# Shaping a minibinder against a Cellvibrionales lipoprotein

A tryptophan sits on a loop at this site, among lysines, arginines and a short leucine-bearing stretch. The target is a putative lipoprotein from Cellvibrionales, possibly just one domain of it.

Target sequence: MRKHRAITMLLAAISWSCSSQLHADCLAPDAVLKLDATYEEALRIGDVKLLDSLLAPEYSWVHNLASLTEDKTGLLARLQKPGEIPKARRSHDIRSHRLGDTVVLQGLSSVEKWNPDGKTYRTSRYQFMRTYVRVGETCQLLGVQTMKVWSSDGQ

Starting binder, with three helices and 69 residues: PPDDVLATLRQLDYEIREQSRRAGPPDRADDRHLLARIARLTRRSRRAERRGDPAGLQDAYDEILDMLD

Predicted complex (target, then binder):
């Protein structure tokens, strides 16, 4: 009787371990959305250390106007300087497309920026495409393209 | 790195004005704010060019990128 109970408890522990590993995919739907929310907040507050760990070495951002591109080194250097901290950044209406070790997120980013009075704000809205890639056991943001939404009727 | 900050500011001004005209409604406070900031950056960048101040031009370029996100 004691040996059978001990064997049963060991089998249950092994089952728990296997279930935990099934949730370790950093590109799983909930995981990649959480990673993208982390990226948005890191951008808002200029968290250079967090962005350094999240961005791929070959990271590129195609900005929404004037055909400007910015690489990882450029972004991190810019965010180290004093700058305005937006009131909020929020990704929403996100759709995901996965092929193997790659997820492309498409959605809207709404950025609430403080007006000079420090009491009111204005909203910039961007349609985005963000490419996340699994590299070994980690996921990295490789590419961002944004397009400015030009209508106040837009979401 | 910025090759021509003033050319970039002219392109931004053109793109914002053209797209704002096509989009219509007058309540886009962000677009008005962007155009005002471009005007200030243009004056600042012209002064930096006259003085031979590459750090001032880099600062203007960083502020352009800040405006875009």
């Amino acid at each position: 009787m004691r040996k059978h109970r001990a064997i049963t408890m060991l089998l249950a522990a092994i089952s728990w371990s296997c279930s935990s590993q099934l949730h370790a995919d950093c590109l799983a739907p909930d995981a990649v959305l959480k990673l993208d929310a982390t990226y948005e907040e890191a951008l808002r507050i200029g968290d250079v250390k967090l962005l350094d760990s999240l961005l791929a070495p070959e990271y590129s951002w195609v900005h929404n106007l004037a055909s400007l591109t910015e690489d990882k080194t450029g972004l991190l250097a810019r965010l180290q300087k004093p700058g305005e901290i937006p009131k909020a950044r929020r990704s929403h209406d996100i759709r995901s497309h996965r092929l193997g070790d790659t997820v492309v997120l498409q959605g809207l980013s709404s950025v609430e920026k403080w007006n000079p009075d420090g009491k009111t704000y204005r909203t910039s809205r961007y349609q985005f495409m963000r490419t996340y890639v699994r590299v070994g056991e980690t996921c990295q943001l490789l590419g961002v393209q944004t397009m400015k939404v030009w209508s106040s009727d837009g979401q | 790195p910025p090759d021509d900050v003033l050319a970039t500011l002219r392109q931004l001004d053109y793109e914002i004005r053209e797209q704002s005209r096509r989009a219509g409604p007058p309540d886009r406070a962000d677009d008005r704010h962007l155009l005002a900031r471009i005007a200030r950056l243009t004056r600042r960048s012209r002064r930096a060019e006259r003085r031979g101040d590459p750090a001032g031009l880099q600062d203007a370029y960083d502020e352009i990128l800040d405006m875009l996100d």

All structures and outcomes here were computed, with designs judged at their predicted interfaces, and none was measured. Each trial paired two mutations in the parent, the best design up to that point. Mutated residues belong to the binder, and the residues they contact belong to the target.

## Trial 1: Leu12 to Val, Arg37 to Glu

Leu12, in helix 1, rested on target Leu65 and Ala66, while Arg37, in helix 2, formed a salt bridge with Glu84. The mutant's predicted association was on par with the parent's, so the starting design stayed. Val12 only grazed the loop and Glu37 had no lasting partner, suggesting that this bridge was dispensable.

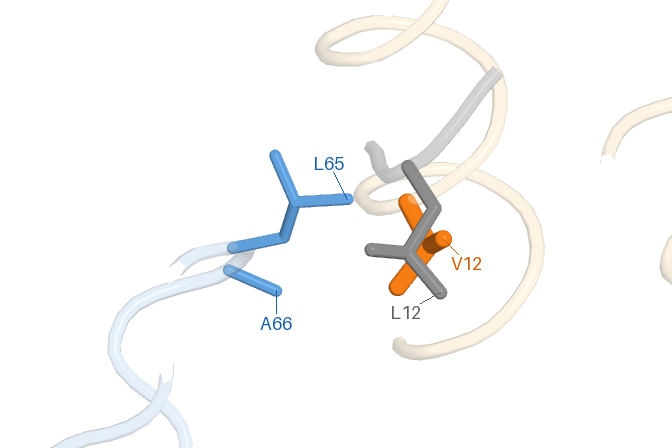
Leu12 to Val beside target Leu65 and Ala66, with the old side chain gray, the new one orange and target residues blue. Throughout, dashed lines are the polar contacts of just the one model drawn; the discussion ignores those that don't recur across predictions.

## Trial 2: Ala23 to Ser, Asp69 to Thr

Ala23, in helix 1, touched target Trp150, and the terminal Asp69 lay against Trp61 and Tyr126. With both mutations, the modelled interaction was essentially unaltered, and the parent remained. Ser23 lost its contact, but Thr69 kept Trp61 and hydrogen-bonded to Arg78 and Arg89, perhaps compensating.

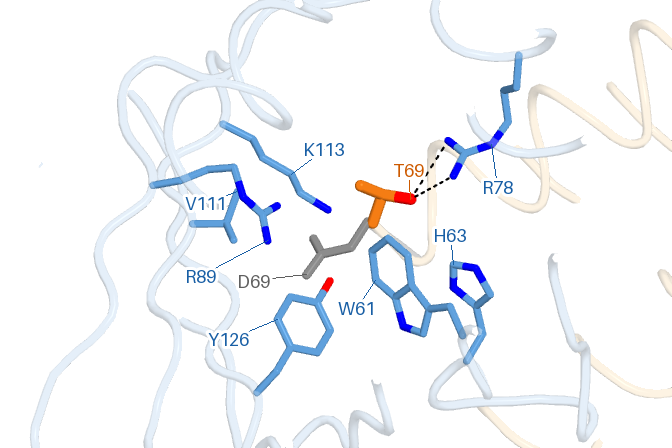
Asp69 to Thr near target Trp61, Arg78, Arg89 and Tyr126.

## Trial 3: Leu34 to Lys, Leu68 to Phe

Leu34, in helix 2, brushed target Lys148. Binder Leu68, in the tail, nestled against His63, Asn64 and Leu65. The mutations decreased predicted affinity and were dropped. Lys34 put positive charge beside Lys148, and Phe68 retained only Leu65, so repulsion, poor fit or both could be responsible.

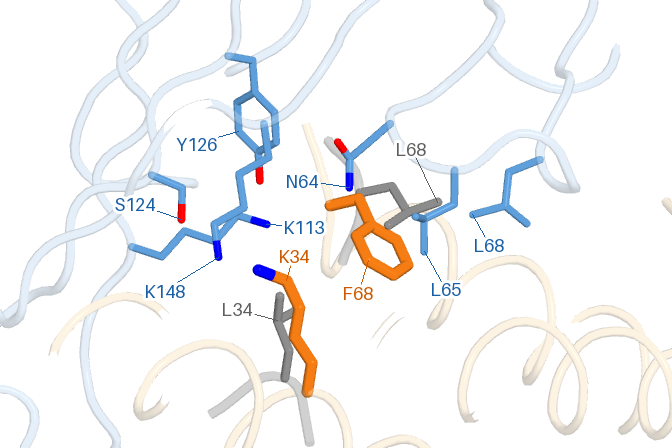
Leu68 to Phe and Leu34 to Lys near target Asn64, Leu65 and Lys148.

## Trial 4: His33 to Asp, Arg37 to Tyr

His33, in helix 2, leaned on and hydrogen-bonded to target Arg122, while Arg37 paired with Glu84. This variant was computed to be far worse and was discarded. Neither new residue held a contact, and helix 1 lost packing. Since Arg37 had been replaceable, position 33 was the likelier cause.

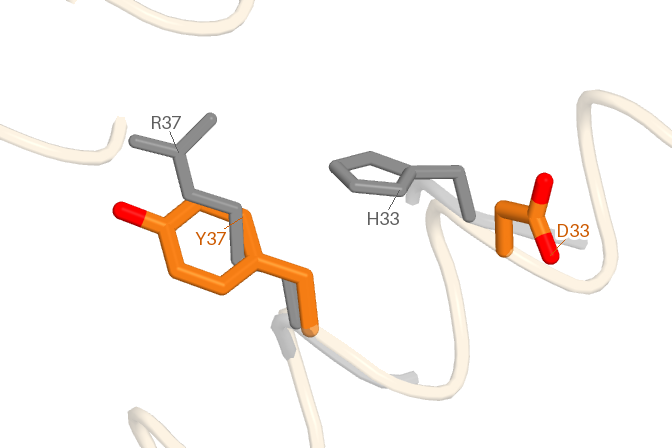
His33 to Asp and Arg37 to Tyr, with the old binder overlaid on the new pose and no target residue near enough to draw.

## Trial 5: Ile16 to Phe, Asp69 to Glu

Ile16, in helix 1, spanned target Leu65 and Trp150, and Asp69 touched Trp61 and Tyr126. Predicted association was strongly disfavored, and the parent stood. Phe16 lost Trp150, while Glu69 left Trp61 but reached Val111, Thr146 and, through a salt bridge, Arg89. Either larger side chain may have fitted badly.

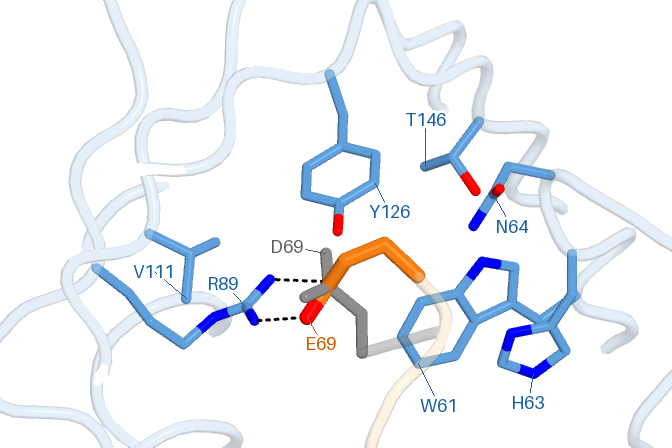
Asp69 to Glu among target Trp61, Arg89, Val111, Tyr126 and Thr146.

## Trial 6: Glu15 to Gln, Asp59 to Gly

Glu15, in helix 1, touched target Leu65 and hydrogen-bonded to the Ala66 backbone. Asp59, in helix 3, paired with Lys81. Once both were replaced, the modelled interaction persisted at about the same strength, leaving the parent in place. Gln15 preserved its predecessor's contacts, which apparently needed no charge, and Gly59 gave up a seemingly minor bridge.

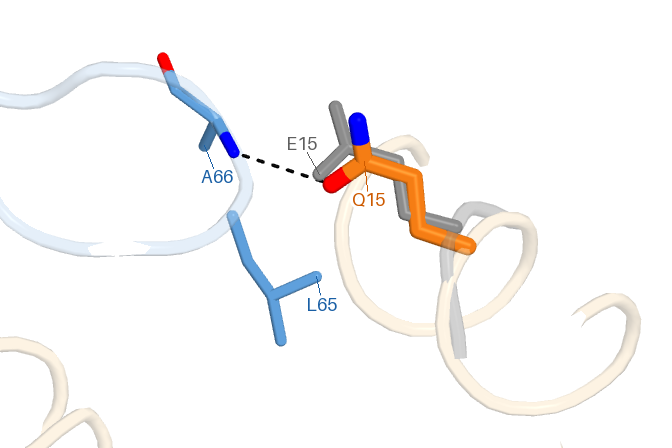
Glu15 to Gln beside target Leu65 and Ala66.

## Trial 7: Glu15 to Met, Asp31 to Arg

Glu15 bonded to the target's Ala66 backbone, while Asp31, in helix 2, paired with Lys148 and touched Trp150. Introducing these mutations lowered predicted affinity, so neither was kept. Met15 lost the hydrogen bond, and Arg31 retained only Trp150. Binder Asp30 also lost its bridge to Arg122, suggesting that this basic surface preferred acids.

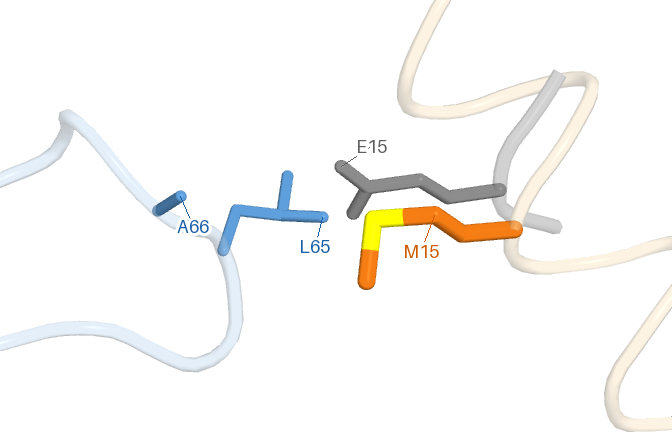
Glu15 to Met beside target Leu65 and Ala66.

## Trial 8: Leu12 to Phe, Gln19 to Trp

Leu12 covered target Leu65 and Ala66, and Gln19, further along helix 1, met Trp150. The variant fared worse in the model and was rejected. Trp19 still touched Trp150, but Phe12 and binder Gln11 both lost Ala66. Added bulk may have lifted the helix off the loop.

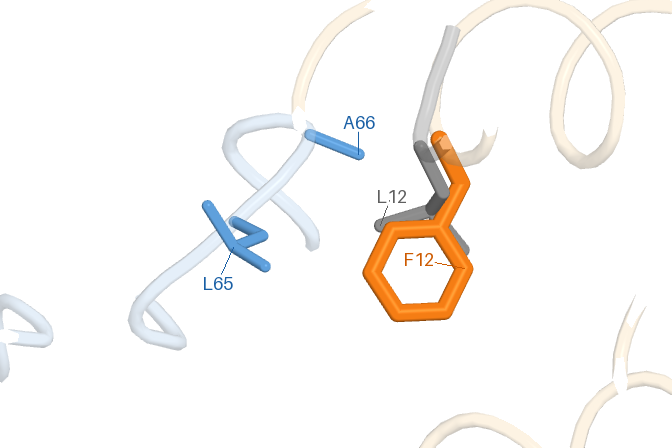
Leu12 to Phe beside target Leu65 and Ala66.

## Trial 9: Pro25 to Ala, His33 to Tyr

Pro25, in the loop after helix 1, had no stable contact, while His33 engaged target Arg122. The mutant's predicted association was favored, and it became the parent. Ala25 still lacked a partner, but Tyr33 lay against Asn115, Pro116 and Arg122, and binder Asp69 gained backbone hydrogen bonds. Aromatic rings suit proline and arginine surfaces, making Tyr33 the plausible, though unisolated, contributor.

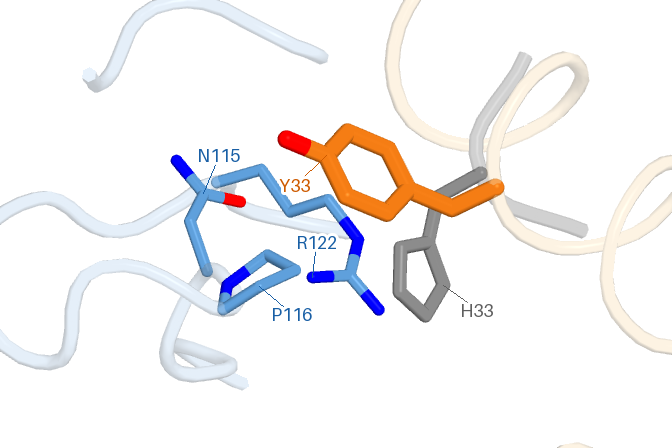
His33 to Tyr against target Asn115, Pro116 and Arg122.

## Trial 10: Leu12 to Asn, Gln19 to His

Leu12 sat on target Leu65 and Ala66, and Gln19 on Trp150. Once they were mutated, the modelled interaction weakened sharply, and the parent was retained. Asn12 kept only Leu65, His19 lost its partner, and binder Thr8 and Gln11 came away too. A polar amide probably suited this greasy patch poorly.

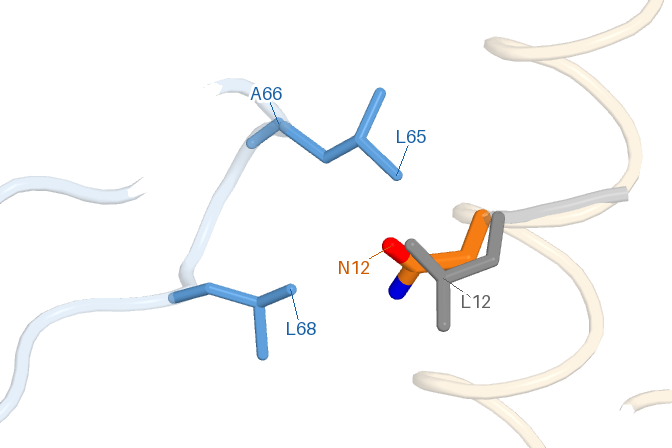
Leu12 to Asn near target Leu65, Ala66 and Leu68.

## Trial 11: Asp62 to Trp, Met67 to Asp

In helix 3, Asp62 touched target Arg78 and paired with Lys81, while Met67 skimmed Lys113. The mutations greatly decreased predicted affinity and were abandoned. Trp62 spread over Ala77, Arg78 and Lys81, and Asp67 bonded to Lys113 through its backbone. Salt bridges from position 62 and from binder Asp30 to Lys113 vanished, perhaps outweighing the new packing.

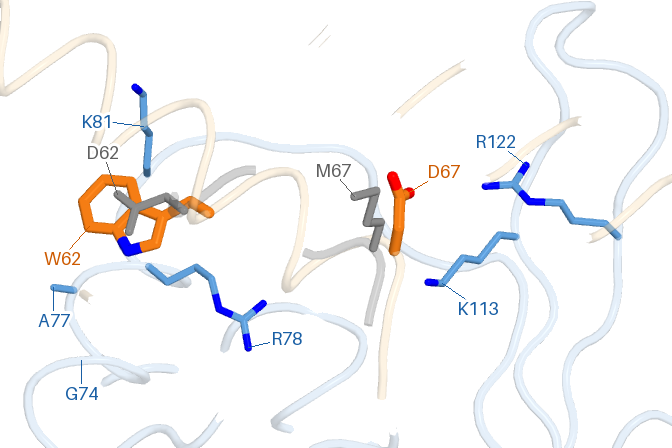
Asp62 to Trp and Met67 to Asp near target Ala77, Arg78, Lys81 and Lys113.

## Trial 12: Glu15 to Met, Asp30 to Glu

Glu15 bonded to target Ala66. Asp30, in helix 2, bridged Lys113, Arg122 and Lys148 and hydrogen-bonded to Ser124. The computed result was far worse, so the parent stayed. Met15 again lost its hydrogen bond, Glu30 lost Lys113, and binder Asp31 and Tyr33 shed contacts. The longer acid may have misaligned this network, although Met15 could share the blame.

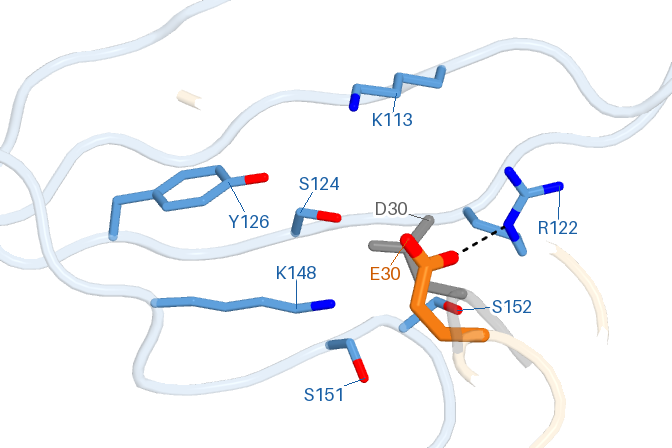
Asp30 to Glu among target Lys113, Arg122, Ser124 and Lys148.

## Trial 13: Arg37 to His, Asp62 to Leu

Arg37 by now only grazed target Glu84, while Asp62 engaged Arg78 and Lys81. Predicted association roughly matched that of the parent, which was kept. His37 held no contact, and Leu62 lay along Arg78 and Lys81. Their hydrocarbon stems apparently accepted moderate packing in place of a salt bridge, so charge loss alone seemed unlikely to explain trial 11.

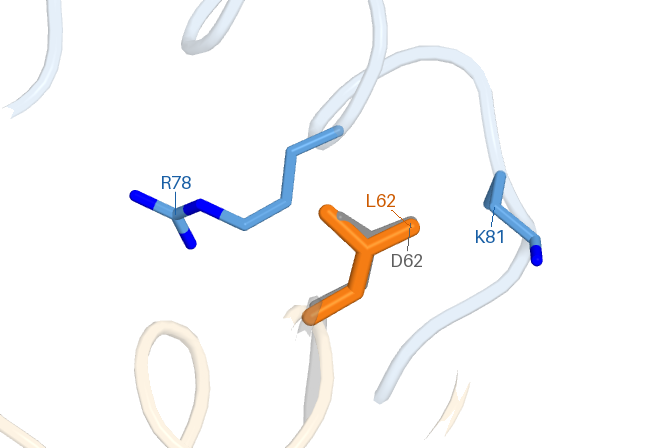
Asp62 to Leu beside target Arg78 and Lys81.

## Trial 14: Ile16 to Leu, Tyr61 to Arg

Ile16 touched target Leu65, and Tyr61, in helix 3, brushed Leu68 and Thr69. With these mutations the modelled interaction weakened, and they were set aside. Leu16 lost contact, Arg61 only skimmed Thr69, and binder Asp69 lost its bonds to Asn64. Isoleucine's shape may have mattered, though neither mutation was tested alone.

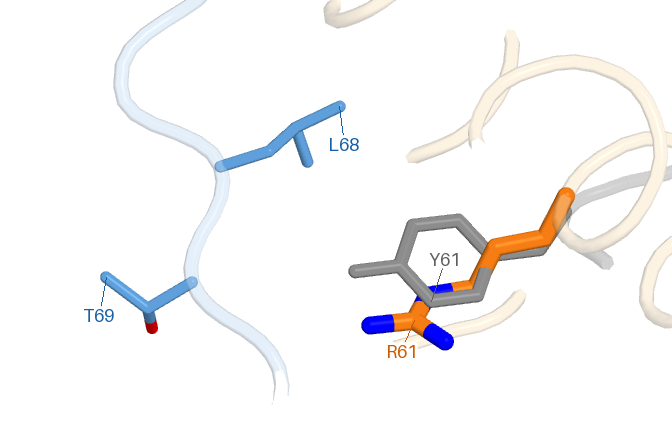
Tyr61 to Arg near target Leu68 and Thr69.

## Trial 15: Leu65 to Ser, Asp66 to Gln

Binder Leu65, in helix 3, sat among target His63, Leu68, Glu70 and Arg78, and Asp66 paired with Arg78. The mutations cut predicted affinity steeply and were not retained. Ser65 reached only Arg78, while Gln66 turned to Gly83 and Glu84. Vacating a hydrophobic niche and removing a salt bridge probably both hurt.

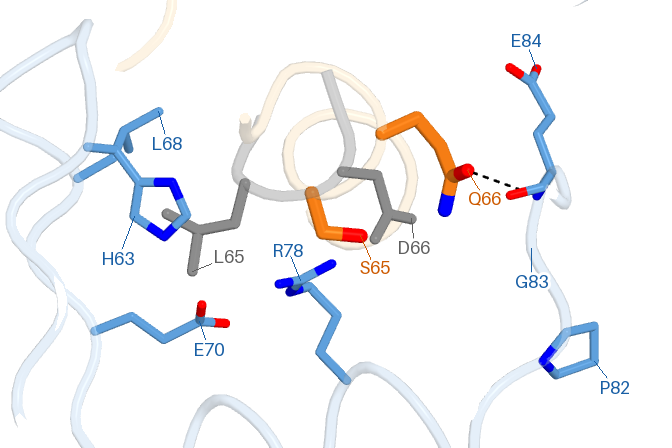
Leu65 to Ser and Asp66 to Gln near target His63, Leu68, Arg78 and Glu84.

## Trial 16: Asp59 to Tyr, Asp66 to Trp

Asp59 and Asp66 formed salt bridges with target Lys81 and Arg78, respectively. The model placed this variant below the parent, which stood. Tyr59 found no partner, and Trp66 lay on Arg78 and Leu79. Because Asp59 had seemed expendable, losing the acid at 66 was the likelier cost.

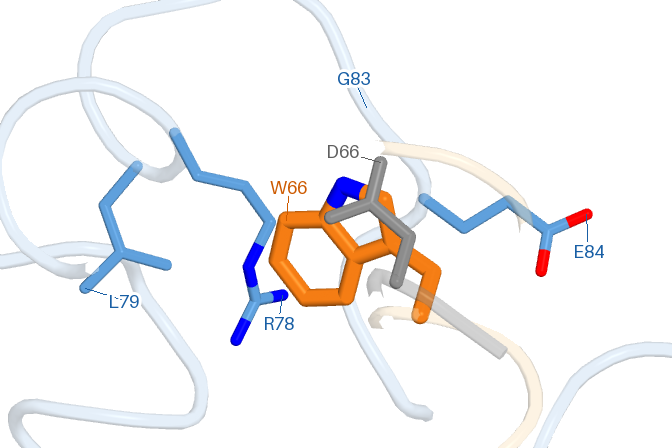
Asp66 to Trp near target Arg78 and Leu79.

## Trial 17: Asp31 to Asn, Asp69 to Gly

Asp31 paired with target Lys148. Asp69 touched Trp61 and Tyr126, bonded to Asn64 and Thr146, and bridged Arg89. The mutant's predicted association was disfavored, and it was discarded. Asn31 hardly reached Lys148, and Gly69 made only a backbone bond to Arg89. Lost charge pairing and a looser tail were both plausible causes.

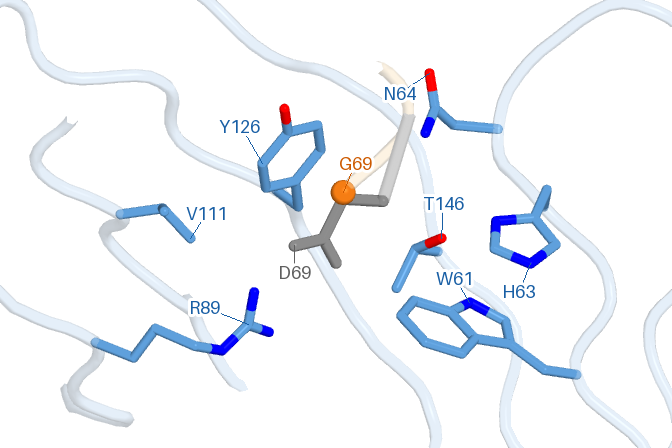
Asp69 to Gly near target Trp61, Asn64, Arg89 and Tyr126.

## Trial 18: Leu65 to Tyr, Met67 to Gln

Binder Leu65 occupied its niche by target His63 and Arg78, and Met67 brushed Lys113. Once both were mutated, the modelled interaction weakened, so the parent remained. Tyr65 added Thr69 to the old contacts, and Gln67 hydrogen-bonded to Glu84. These gains did not explain the decline, but binder Gln11 and Leu12 lost Ala66, hinting at crowding.

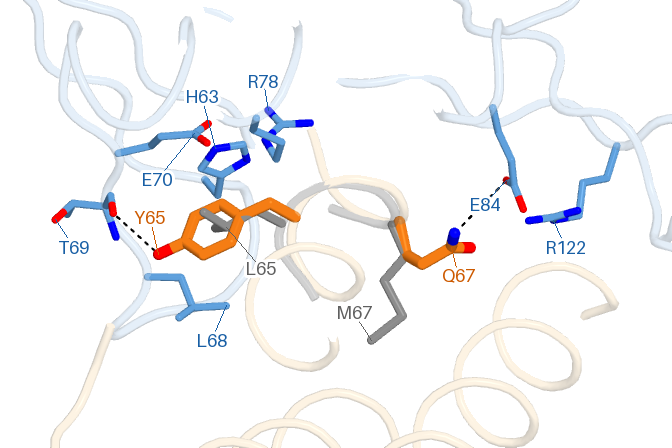
Leu65 to Tyr and Met67 to Gln near target His63, Thr69, Arg78 and Glu84.

## Trial 19: Ser20 to Ala, Arg28 to Asp

Neither Ser20, in helix 1, nor Arg28, in the following loop, held a steady contact. Introducing the mutations increased predicted affinity, and both were carried forward. Asp28 paired with target Lys148 and touched Trp150, which Ala20 grazed. Binder Ala25 and Asp31 also engaged Trp150. Reversing the charge beside a lysine probably helped, though Ala20 may have contributed.

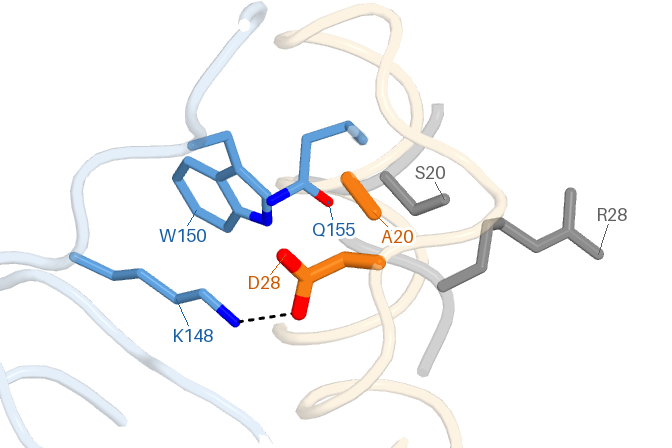
Arg28 to Asp and Ser20 to Ala near target Lys148, Trp150 and Gln155.

## The resulting design

The best design carried Ser20 to Ala, Pro25 to Ala, Arg28 to Asp and His33 to Tyr. It was predicted to bind better than the start, with a confidently modelled interface.

Final sequence: PPDDVLATLRQLDYEIREQARRAGAPDDADDRYLLARIARLTRRSRRAERRGDPAGLQDAYDEILDMLD

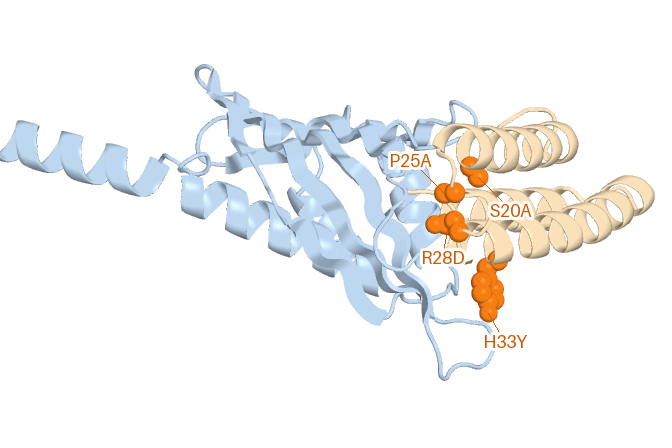
The final complex, with the target pale blue, the binder pale orange and side chains differing from the start as orange spheres.

## What this target wants

The predictions favor short acids at binder positions 28, 30 and 31, facing target Lys148, with Asp30 also reaching Lys113 and Arg122. They favor tyrosine at 33 against the target's Asn115, Pro116 and Arg122, and alanines at 20 and 25 near its Trp150.

Around the target loop from His63 to Leu68, they favor aliphatic side chains: leucine or valine at binder position 12, isoleucine at 16, and leucine at 65 and 68. Position 15 appears to need a hydrogen-bonding group, from glutamate or glutamine. Aspartate suits 66, opposite target Arg78, and aspartate or threonine suits 69. Positions 37 and 59 look more forgiving, and 62 accepted leucine.

The predictions argue against positive charge near target Lys148, aromatic or small polar replacements for the binder's aliphatic anchors, and lengthening its well-placed aspartates. Because every mutation came with a partner, these preferences for individual positions remain inferences.